An asparagine in an exposed loop was the landmark of this site on the DUF1922 domain-containing protein from Nanoarchaeota. Hydrogen bonds from the backbone of the starting nanobody converged on it, amid a surface rich in isoleucine and lysine. All structures and binding changes described here were predicted by computation, not observed in experiments.

Target sequence: MTYAIIKCPHCKKLFIKEIRSKKTLERSITCKICGKNFKIISKKYGNTIIKTFEDIRVAQVYLRKLTEEYYRK

Starting nanobody: QVQLQESGGGLVQAGGSLRLSCAASGRTYSIYEMGWFRQAPGTEREFVAAIRWSDDDTYYADSVKGRFTISIDKAKNTVYLQMNSLKPEDTAVYYCAAAYIPYPRGEYDYWGQGTQVTVSS

Modelled complex:
């Protein structure tokens, strides 16, 4: 329903997470890339959500674009 | 918990300008997006403008595009609404709002008390 692009505070890489309810934001999640756990929103790391989408395919296109821009640096 | 404090409202002549401010305090680290809504008597509250905290991307209601500009000072946790070329139909109570995620879409989690903007002809 709602798909978030999340920036891992440990490895700084981006991945998509489905947000089914506001309670998901209070839980720890695991980075798909580095495997470390973190809360989506916390005092230490702030709000790790970059942007949300209602369509997974739009989220995937956006993620690919951000990843390509990141590696151009 | 996030608290929002608006300022800058008032009376202005048509064609004039005002700048609204909204200072956020409390759990400001949780903010994803901040925005402005407005409500005139006898109408539903309507969206005016929003800015995403992560990348400063902005979006506007069609009725204010080209006249209003939203901006943010992240160091002060403050969002601004610069309102130019004001019209009598812009008269409303303006509300600052903040979300840690718009879920469902367009609903904000924290609201200010509102500030009156009155545009005389």
């Amino acid at each position: 329903m709602t798909y978030a692009i999340i920036k891992c505070p440990h490895c700084k890489k981006l991945f998509i997470k489905e947000i089914r309810s506001k309670k998901t934001l209070e839980r720890s999640i695991t980075c798909k890339i580095c495997g470390k756990n973190f809360k989506i929103i916390s005092k230490k790391y702030g709000n790790t959500i970059i942007k949300t989408f209602e369509d997974i395919r739009v989220a995937q296109v956006y993620l690919r674009k951000l990843t390509e821009e990141y590696y151009r640096k | 918990q996030v608290q929002l404090q608006e300022s800058g409202g008032g009376l202005v002549q048509a064609g004039g300008s005002l700048r609204l401010s909204c200072a956020a305090s409390g759990r400001t680290y949780s903010i994803y997006e901040m925005g402005w809504f407005r409500q005139a008597p006898g109408t539903e509250r309507e969206f005016v403008a929003a800015i995403r905290w992560s990348d400063d991307d902005t979006y506007y209601a069609d009725s204010v595009k080209g006249r209003f500009t939203i901006s943010i000072d992240k160091a002060k946790n403050t969002v601004y609404l610069q309102m130019n070329s004001l019209k009598p139909e812009d008269t409303a109570v303006y509300y600052c709002a903040a979300a840690y995620i718009p879920y469902p879409r367009g609903e904000y989690d924290y609201w200010g008390q509102g500030t009156q903007v009155t545009v005389s002809s």

Residues are numbered sequentially along each chain, not by an antibody scheme. The asparagine, the target's Asn47, was held by the binder's Tyr29 and Ser30 in CDR1 and Tyr100 in CDR3. CDR2 lay against the target strand carrying Ile50 and Lys51, while CDR3 also reached the target's N-terminus and formed a salt bridge from Asp109 to the target's Lys22. Each trial edited the binder and was compared with the incumbent, the best design up to that point.

The first trial changed Tyr32 to Ile in CDR1, and the modelled interaction got weaker. The tyrosine had rested on the target's Ile49 and Lys51 and hydrogen-bonded to the backbone of its Thr52. Isoleucine is shorter and lacks a hydroxyl, so it probably could not do both jobs. The variant could not be placed with confidence.

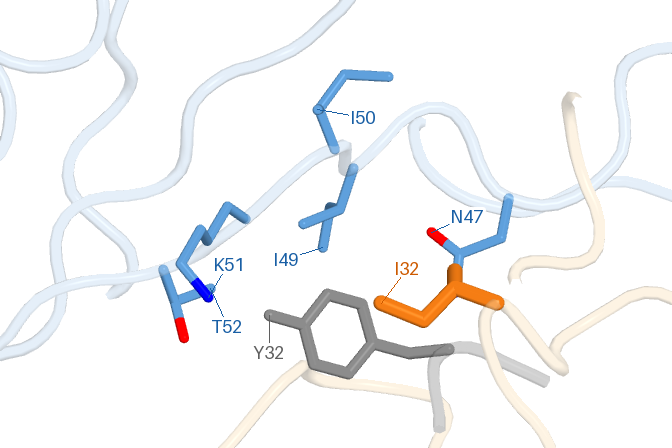
Tyr32 to Ile near the target's Ile49, Lys51 and Thr52, with the old side chain gray, the new one orange and target residues blue. The close-ups each come from a single predicted structure, whose polar contacts are dashed; the text follows the consensus of the predictions, so the two can differ.

Ser30 to Asp, also in CDR1, was predicted to be harmful. The serine had bonded to the target's Asn47 through its backbone, which aspartate shares. With no dependable model of the new complex, one can only suspect that a larger, charged side chain disturbed this close approach.

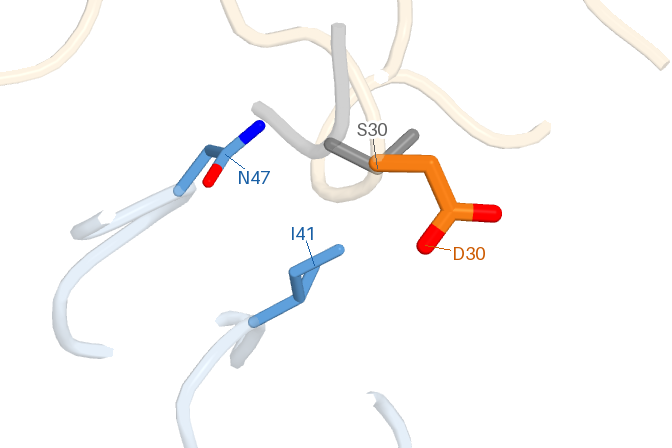
Ser30 to Asp beside the target's Ile41 and Asn47.

Tyr29 to Asp, combined with Arg52 to Asp in CDR2, was disfavored by the calculation. Tyr29 had covered the target's Ile41, Ser42, Lys43 and Gly46, and Arg52 had leaned on the target's Lys51 despite their like charges. Acids might seem suited to these lysines, but both edits gave up packing surface. The variant's placement was uncertain, and the two effects could not be separated.

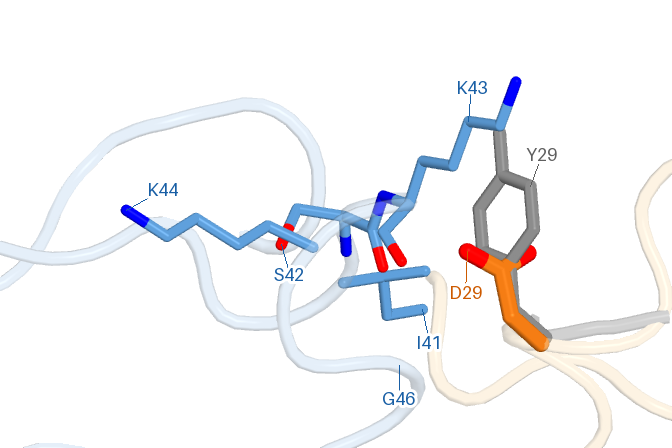
Tyr29 to Asp, overlaid on the earlier design's pose, with target residues Ile41 to Lys44 and Gly46.

Asp55 to Tyr in CDR2 was predicted to be tolerated, with no real change. The aspartate had only grazed the target's helical Tyr62, so there was perhaps little to lose. No reliable arrangement emerged for the new ring, and the incumbent stayed.

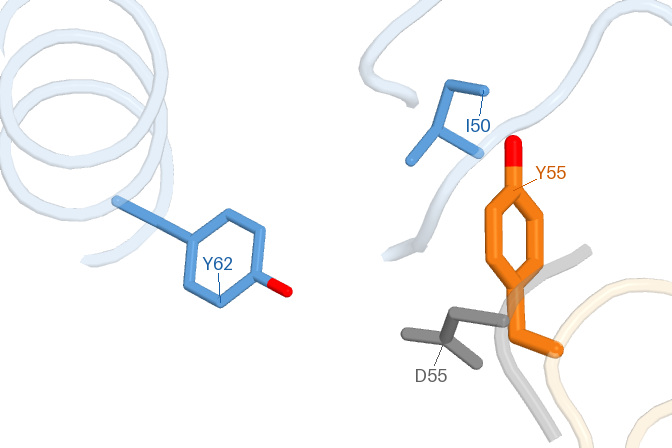
Asp55 to Tyr near the target's Ile50 and Tyr62.

With Tyr32 to Glu, the modelled interaction became weaker. Glutamate could in principle pair with the target's Lys51, but it offers no ring to lay on Ile49 and cannot normally donate a hydrogen bond. Those shortcomings may explain the result, although the binding geometry was unresolved.

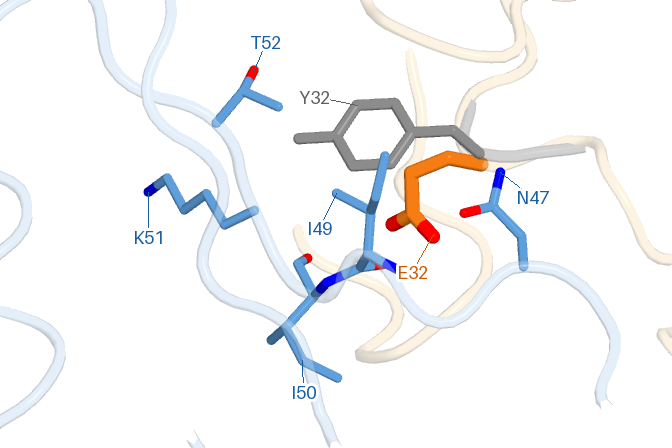
Tyr32 to Glu, overlaid on the earlier design's pose, facing the target's Ile49, Lys51 and Thr52.

The next trial paired Tyr32 to Leu with Arg105 to Asn in CDR3 and was predicted to be damaging. Arg105 had made no lasting contact, whereas leucine removed the ring and hydroxyl at position 32. The model was uncertain and neither edit was isolated, but the outcome matched the isoleucine trial, suggesting that hydrophobicity alone could not replace the tyrosine.

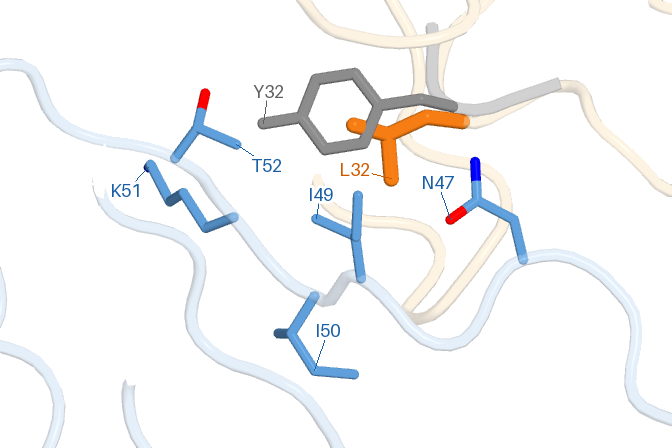
Tyr32 to Leu against the target's Ile49, Lys51 and Thr52.

The calculation disfavored Ser30 to Asn together with Ile101 to Arg in CDR3. Ile101 had nestled against the target's Ile19, Leu25 and Thr52, a largely nonpolar patch ill suited to a long cation. Asparagine also added bulk beside the target's Asn47. Either could have been responsible, and no trustworthy structure was obtained.

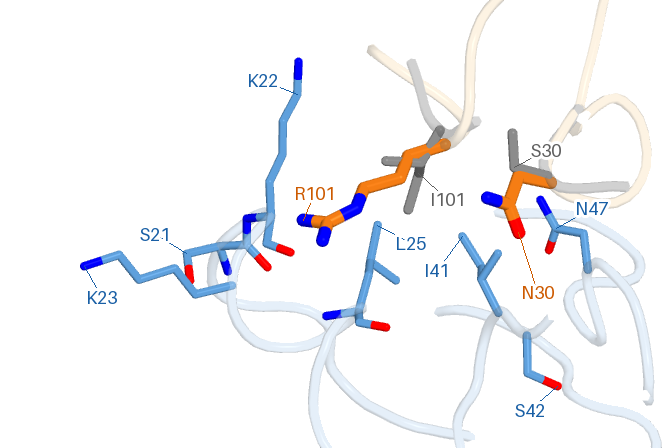
Ile101 to Arg and Ser30 to Asn, overlaid on the earlier design's pose, near the target's Lys22, Leu25, Ile41 and Asn47.

Tyr103 to Phe and Glu107 to Asp, both in CDR3, were together predicted to be advantageous. The tyrosine had lain on the target's Met1 and Thr2, while the phenylalanine met Thr2, Arg20 and Lys22. Glu107 had had no steady partner, but Asp107 brushed Lys22. A ring without its hydroxyl may have settled more easily against the aliphatic stems of the basic residues, with the acid conveniently close. Credit belonged to the pair, which entered the incumbent.

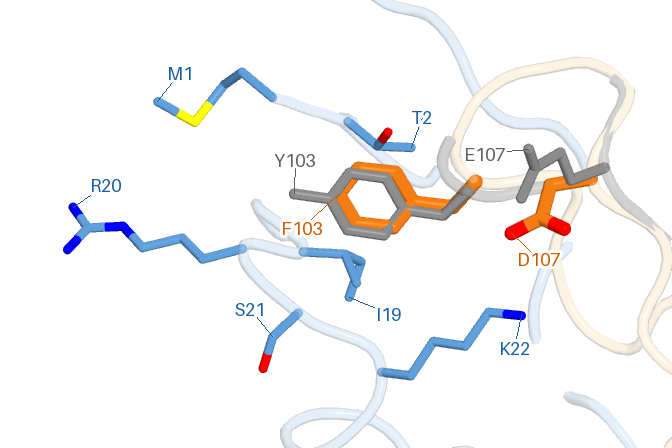
Tyr103 to Phe and Glu107 to Asp by the target's Met1, Thr2, Arg20 and Lys22.

Ser54 to Pro in CDR2, with Phe103 to Ser, made the modelled interaction much weaker. Ser54 had packed against the target's Ile50 and hydrogen-bonded to its backbone, a bond that proline, with no hydroxyl or backbone NH, is poorly equipped to make. Serine at 103 removed the ring from the target's Thr2, Arg20 and Lys22. Two separate footholds were probably lost, though the complex could not be modelled reliably.

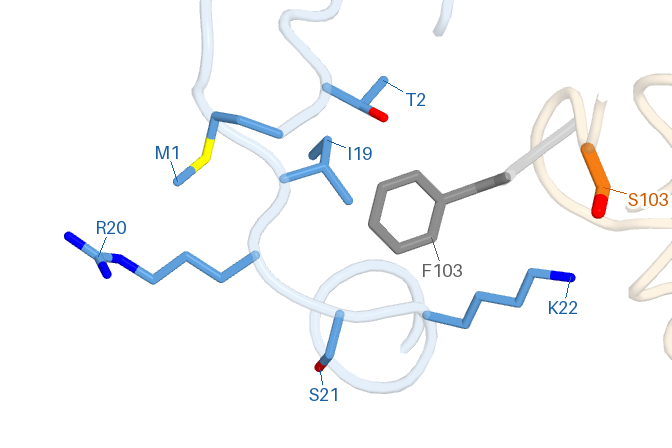
Phe103 to Ser near the target's Thr2, Arg20 and Lys22.

Arg52 to Tyr plus Asp107 to Gly was predicted to be severely damaging. Tyrosine replaced the flexible chain lying along the target's Lys51 with a rigid ring, and glycine removed an acid near the target's Lys22 while possibly loosening CDR3. The variant's orientation was doubtful, and the modest contacts at stake did not fully explain so large a loss.

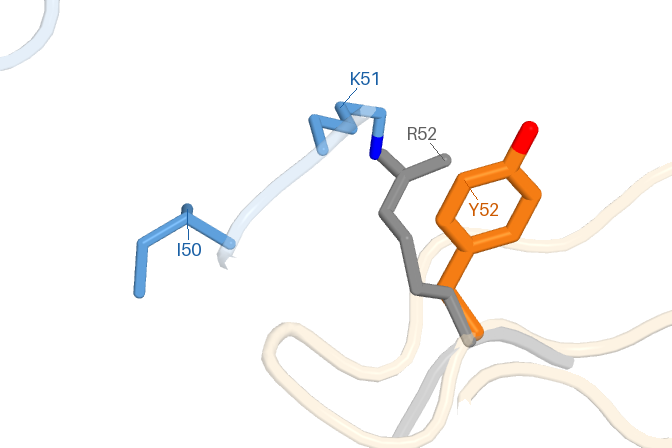
Arg52 to Tyr beside the target's Ile50 and Lys51.

Asp57 to Ser in CDR2, made alongside Phe103 to Leu, was disfavored by the calculation. Asp57 had not engaged the target consistently, so suspicion fell on leucine, which may cover the target's Thr2, Arg20 and Lys22 less well than a flat ring. Neither a separate test nor a secure model confirmed this.

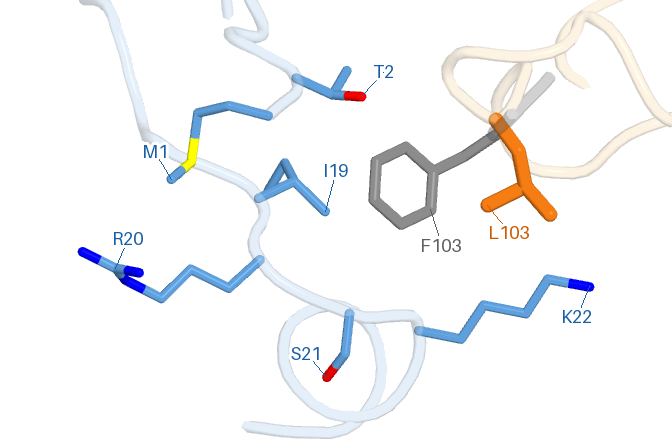
Phe103 to Leu near the target's Thr2, Arg20 and Lys22.

Tyr29 to Asp, this time alone, was predicted to be harmful. Aspartate could in principle keep the main-chain hydrogen bond to the target's Asn47, but could hardly span the surface from Ile41 to Gly46. Although the geometry was again unsettled, ring packing appeared to be worth more than a possible attraction to the target's Lys43.

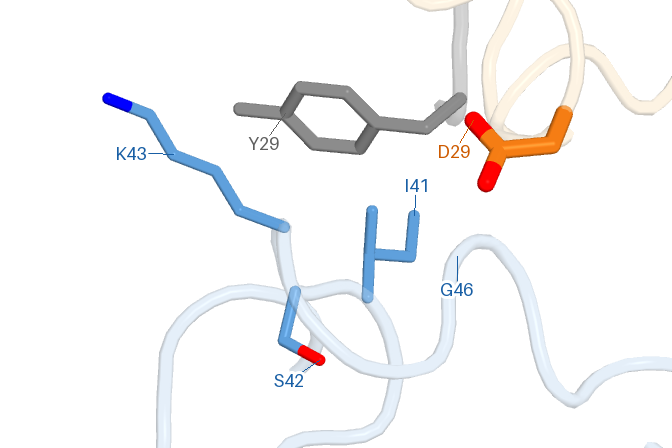
Tyr29 to Asp against the target's Ile41, Ser42, Lys43 and Gly46.

On changing Tyr100 to Leu in CDR3, the modelled interaction got stronger. The tyrosine had touched the target's Lys22, Leu25 and Ile41. Leucine kept only the packing on Ile41, along with the backbone hydrogen bond to Asn47. A compact aliphatic group may simply have fitted better, even with less contact. The edit was carried forward.

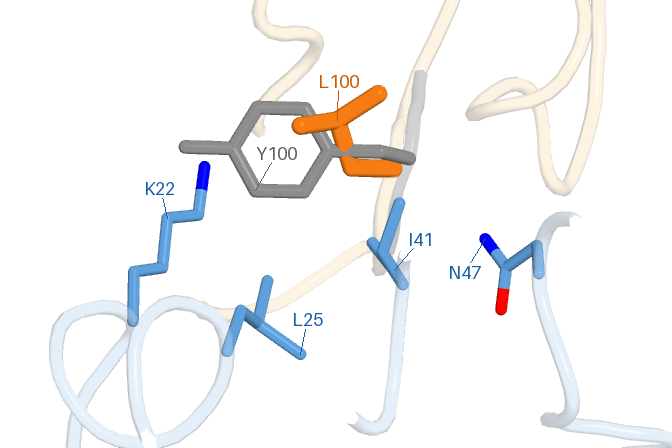
Tyr100 to Leu among the target's Lys22, Leu25, Ile41 and Asn47.

Pro102 to Asn, in the same loop, was predicted to be helpful. The proline had just reached the target's Thr52, and the asparagine found no regular partner. The neighboring Phe103 even lost its packing on the target's Arg20 and Ser21 and a backbone hydrogen bond to Lys22. These contacts did not explain the gain, though releasing proline's constraint may have relaxed the loop. Asn102 joined the incumbent.

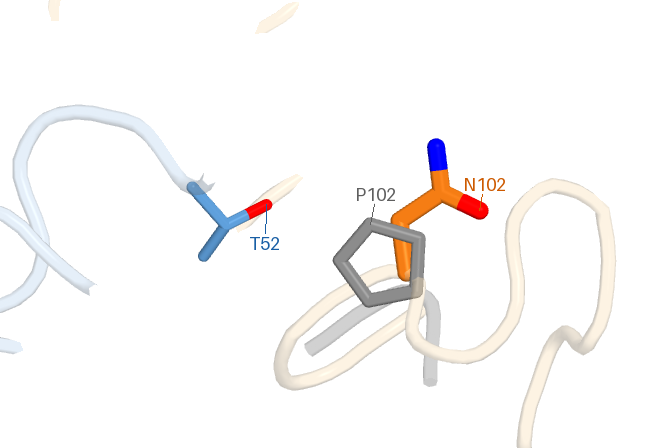
Pro102 to Asn near the target's Thr52.

Arg52 to Ser left the modelled interaction weaker. Serine lost touch with the target, while the binder's Asp55 and Asp57 formed new salt bridges with the target's Lys51. Removing a like charge and gaining ion pairs looks attractive, but exposed salt bridges often contribute little, and here they apparently did not repay the loss of the arginine's packing.

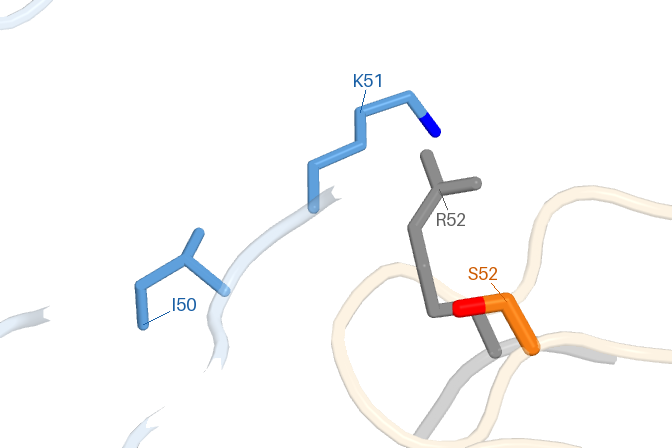
Arg52 to Ser beside the target's Ile50 and Lys51.

Trp53 to Arg and Asp57 to Gly, both in CDR2, were jointly favored by the calculation. Neither position made steady contact with the target before or after, so the contacts offered no explanation. An indirect effect on the loop's shape was possible. Both edits were retained.

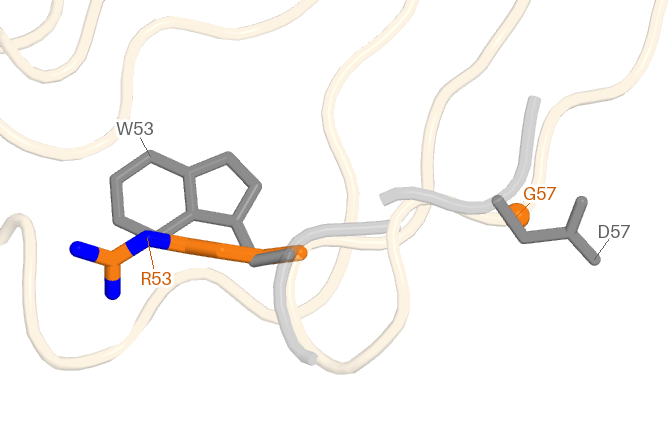
Asp57 to Gly and Trp53 to Arg, with no target residue near enough to be drawn.

Asp55 to Leu was predicted to be damaging. In this incumbent the aspartate hydrogen-bonded to the target's Tyr62, and leucine exchanged that bond for packing on Ile50 and Tyr62. The polar contact seemed the more valuable. This was consistent with the earlier tolerance of tyrosine, which can hydrogen-bond and was tried when the aspartate scarcely reached the target.

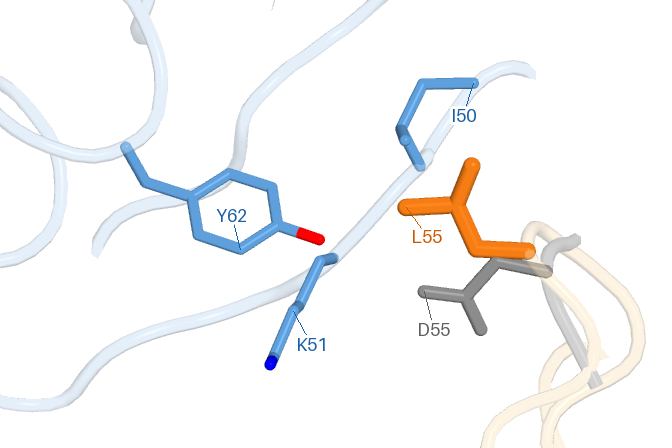
Asp55 to Leu with the target's Ile50, Lys51 and Tyr62.

The best design overall carried Trp53 to Arg, Asp57 to Gly, Tyr100 to Leu, Pro102 to Asn, Tyr103 to Phe and Glu107 to Asp. Its predicted binding was far stronger than that of the starting nanobody, and its interface was modelled with confidence.

Final nanobody: QVQLQESGGGLVQAGGSLRLSCAASGRTYSIYEMGWFRQAPGTEREFVAAIRRSDDGTYYADSVKGRFTISIDKAKNTVYLQMNSLKPEDTAVYYCAAALINFPRGDYDYWGQGTQVTVSS

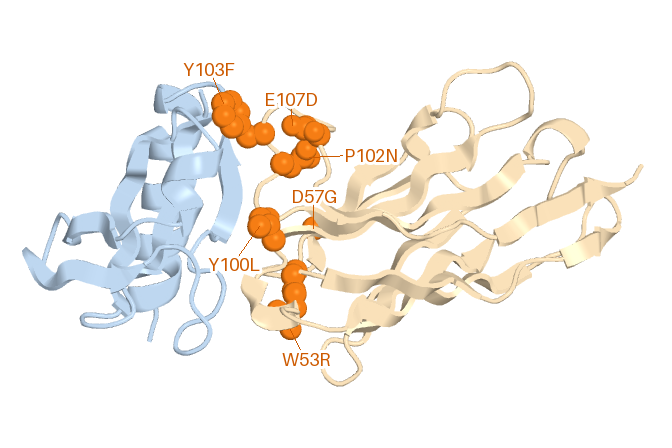
The final complex, with the target pale blue, the binder pale orange and the side chains that differ from the start as orange spheres.

Taken together, the predictions favored a binder that held the target's Asn47 through the backbone of positions 29, 30 and 100, with a small serine at 30. They favored tyrosine at 29 over the target loop from Ile41 to Gly46, and tyrosine at 32 to pack on the target's Ile49 and Lys51 and bond to its Thr52. In CDR2, the preferred set was Arg52 along the target's Lys51, with Ser54 and Asp55 hydrogen-bonding to the target's Ile50 and Tyr62. In CDR3, it was leucine at 100 against the target's Ile41, and asparagine rather than proline at 102. On less direct evidence, the loop also wanted isoleucine at 101 against the target's Ile19 and Leu25, and an aromatic ring at 103 by its Met1, Thr2 and Arg20, while Asp107 and Asp109 formed salt bridges with its Lys22 in the final model. What the predictions discouraged was replacing the CDR1 tyrosines, trading a hydrogen bond for hydrophobic bulk, and sacrificing a well-packed side chain merely to complement the target's positive charge.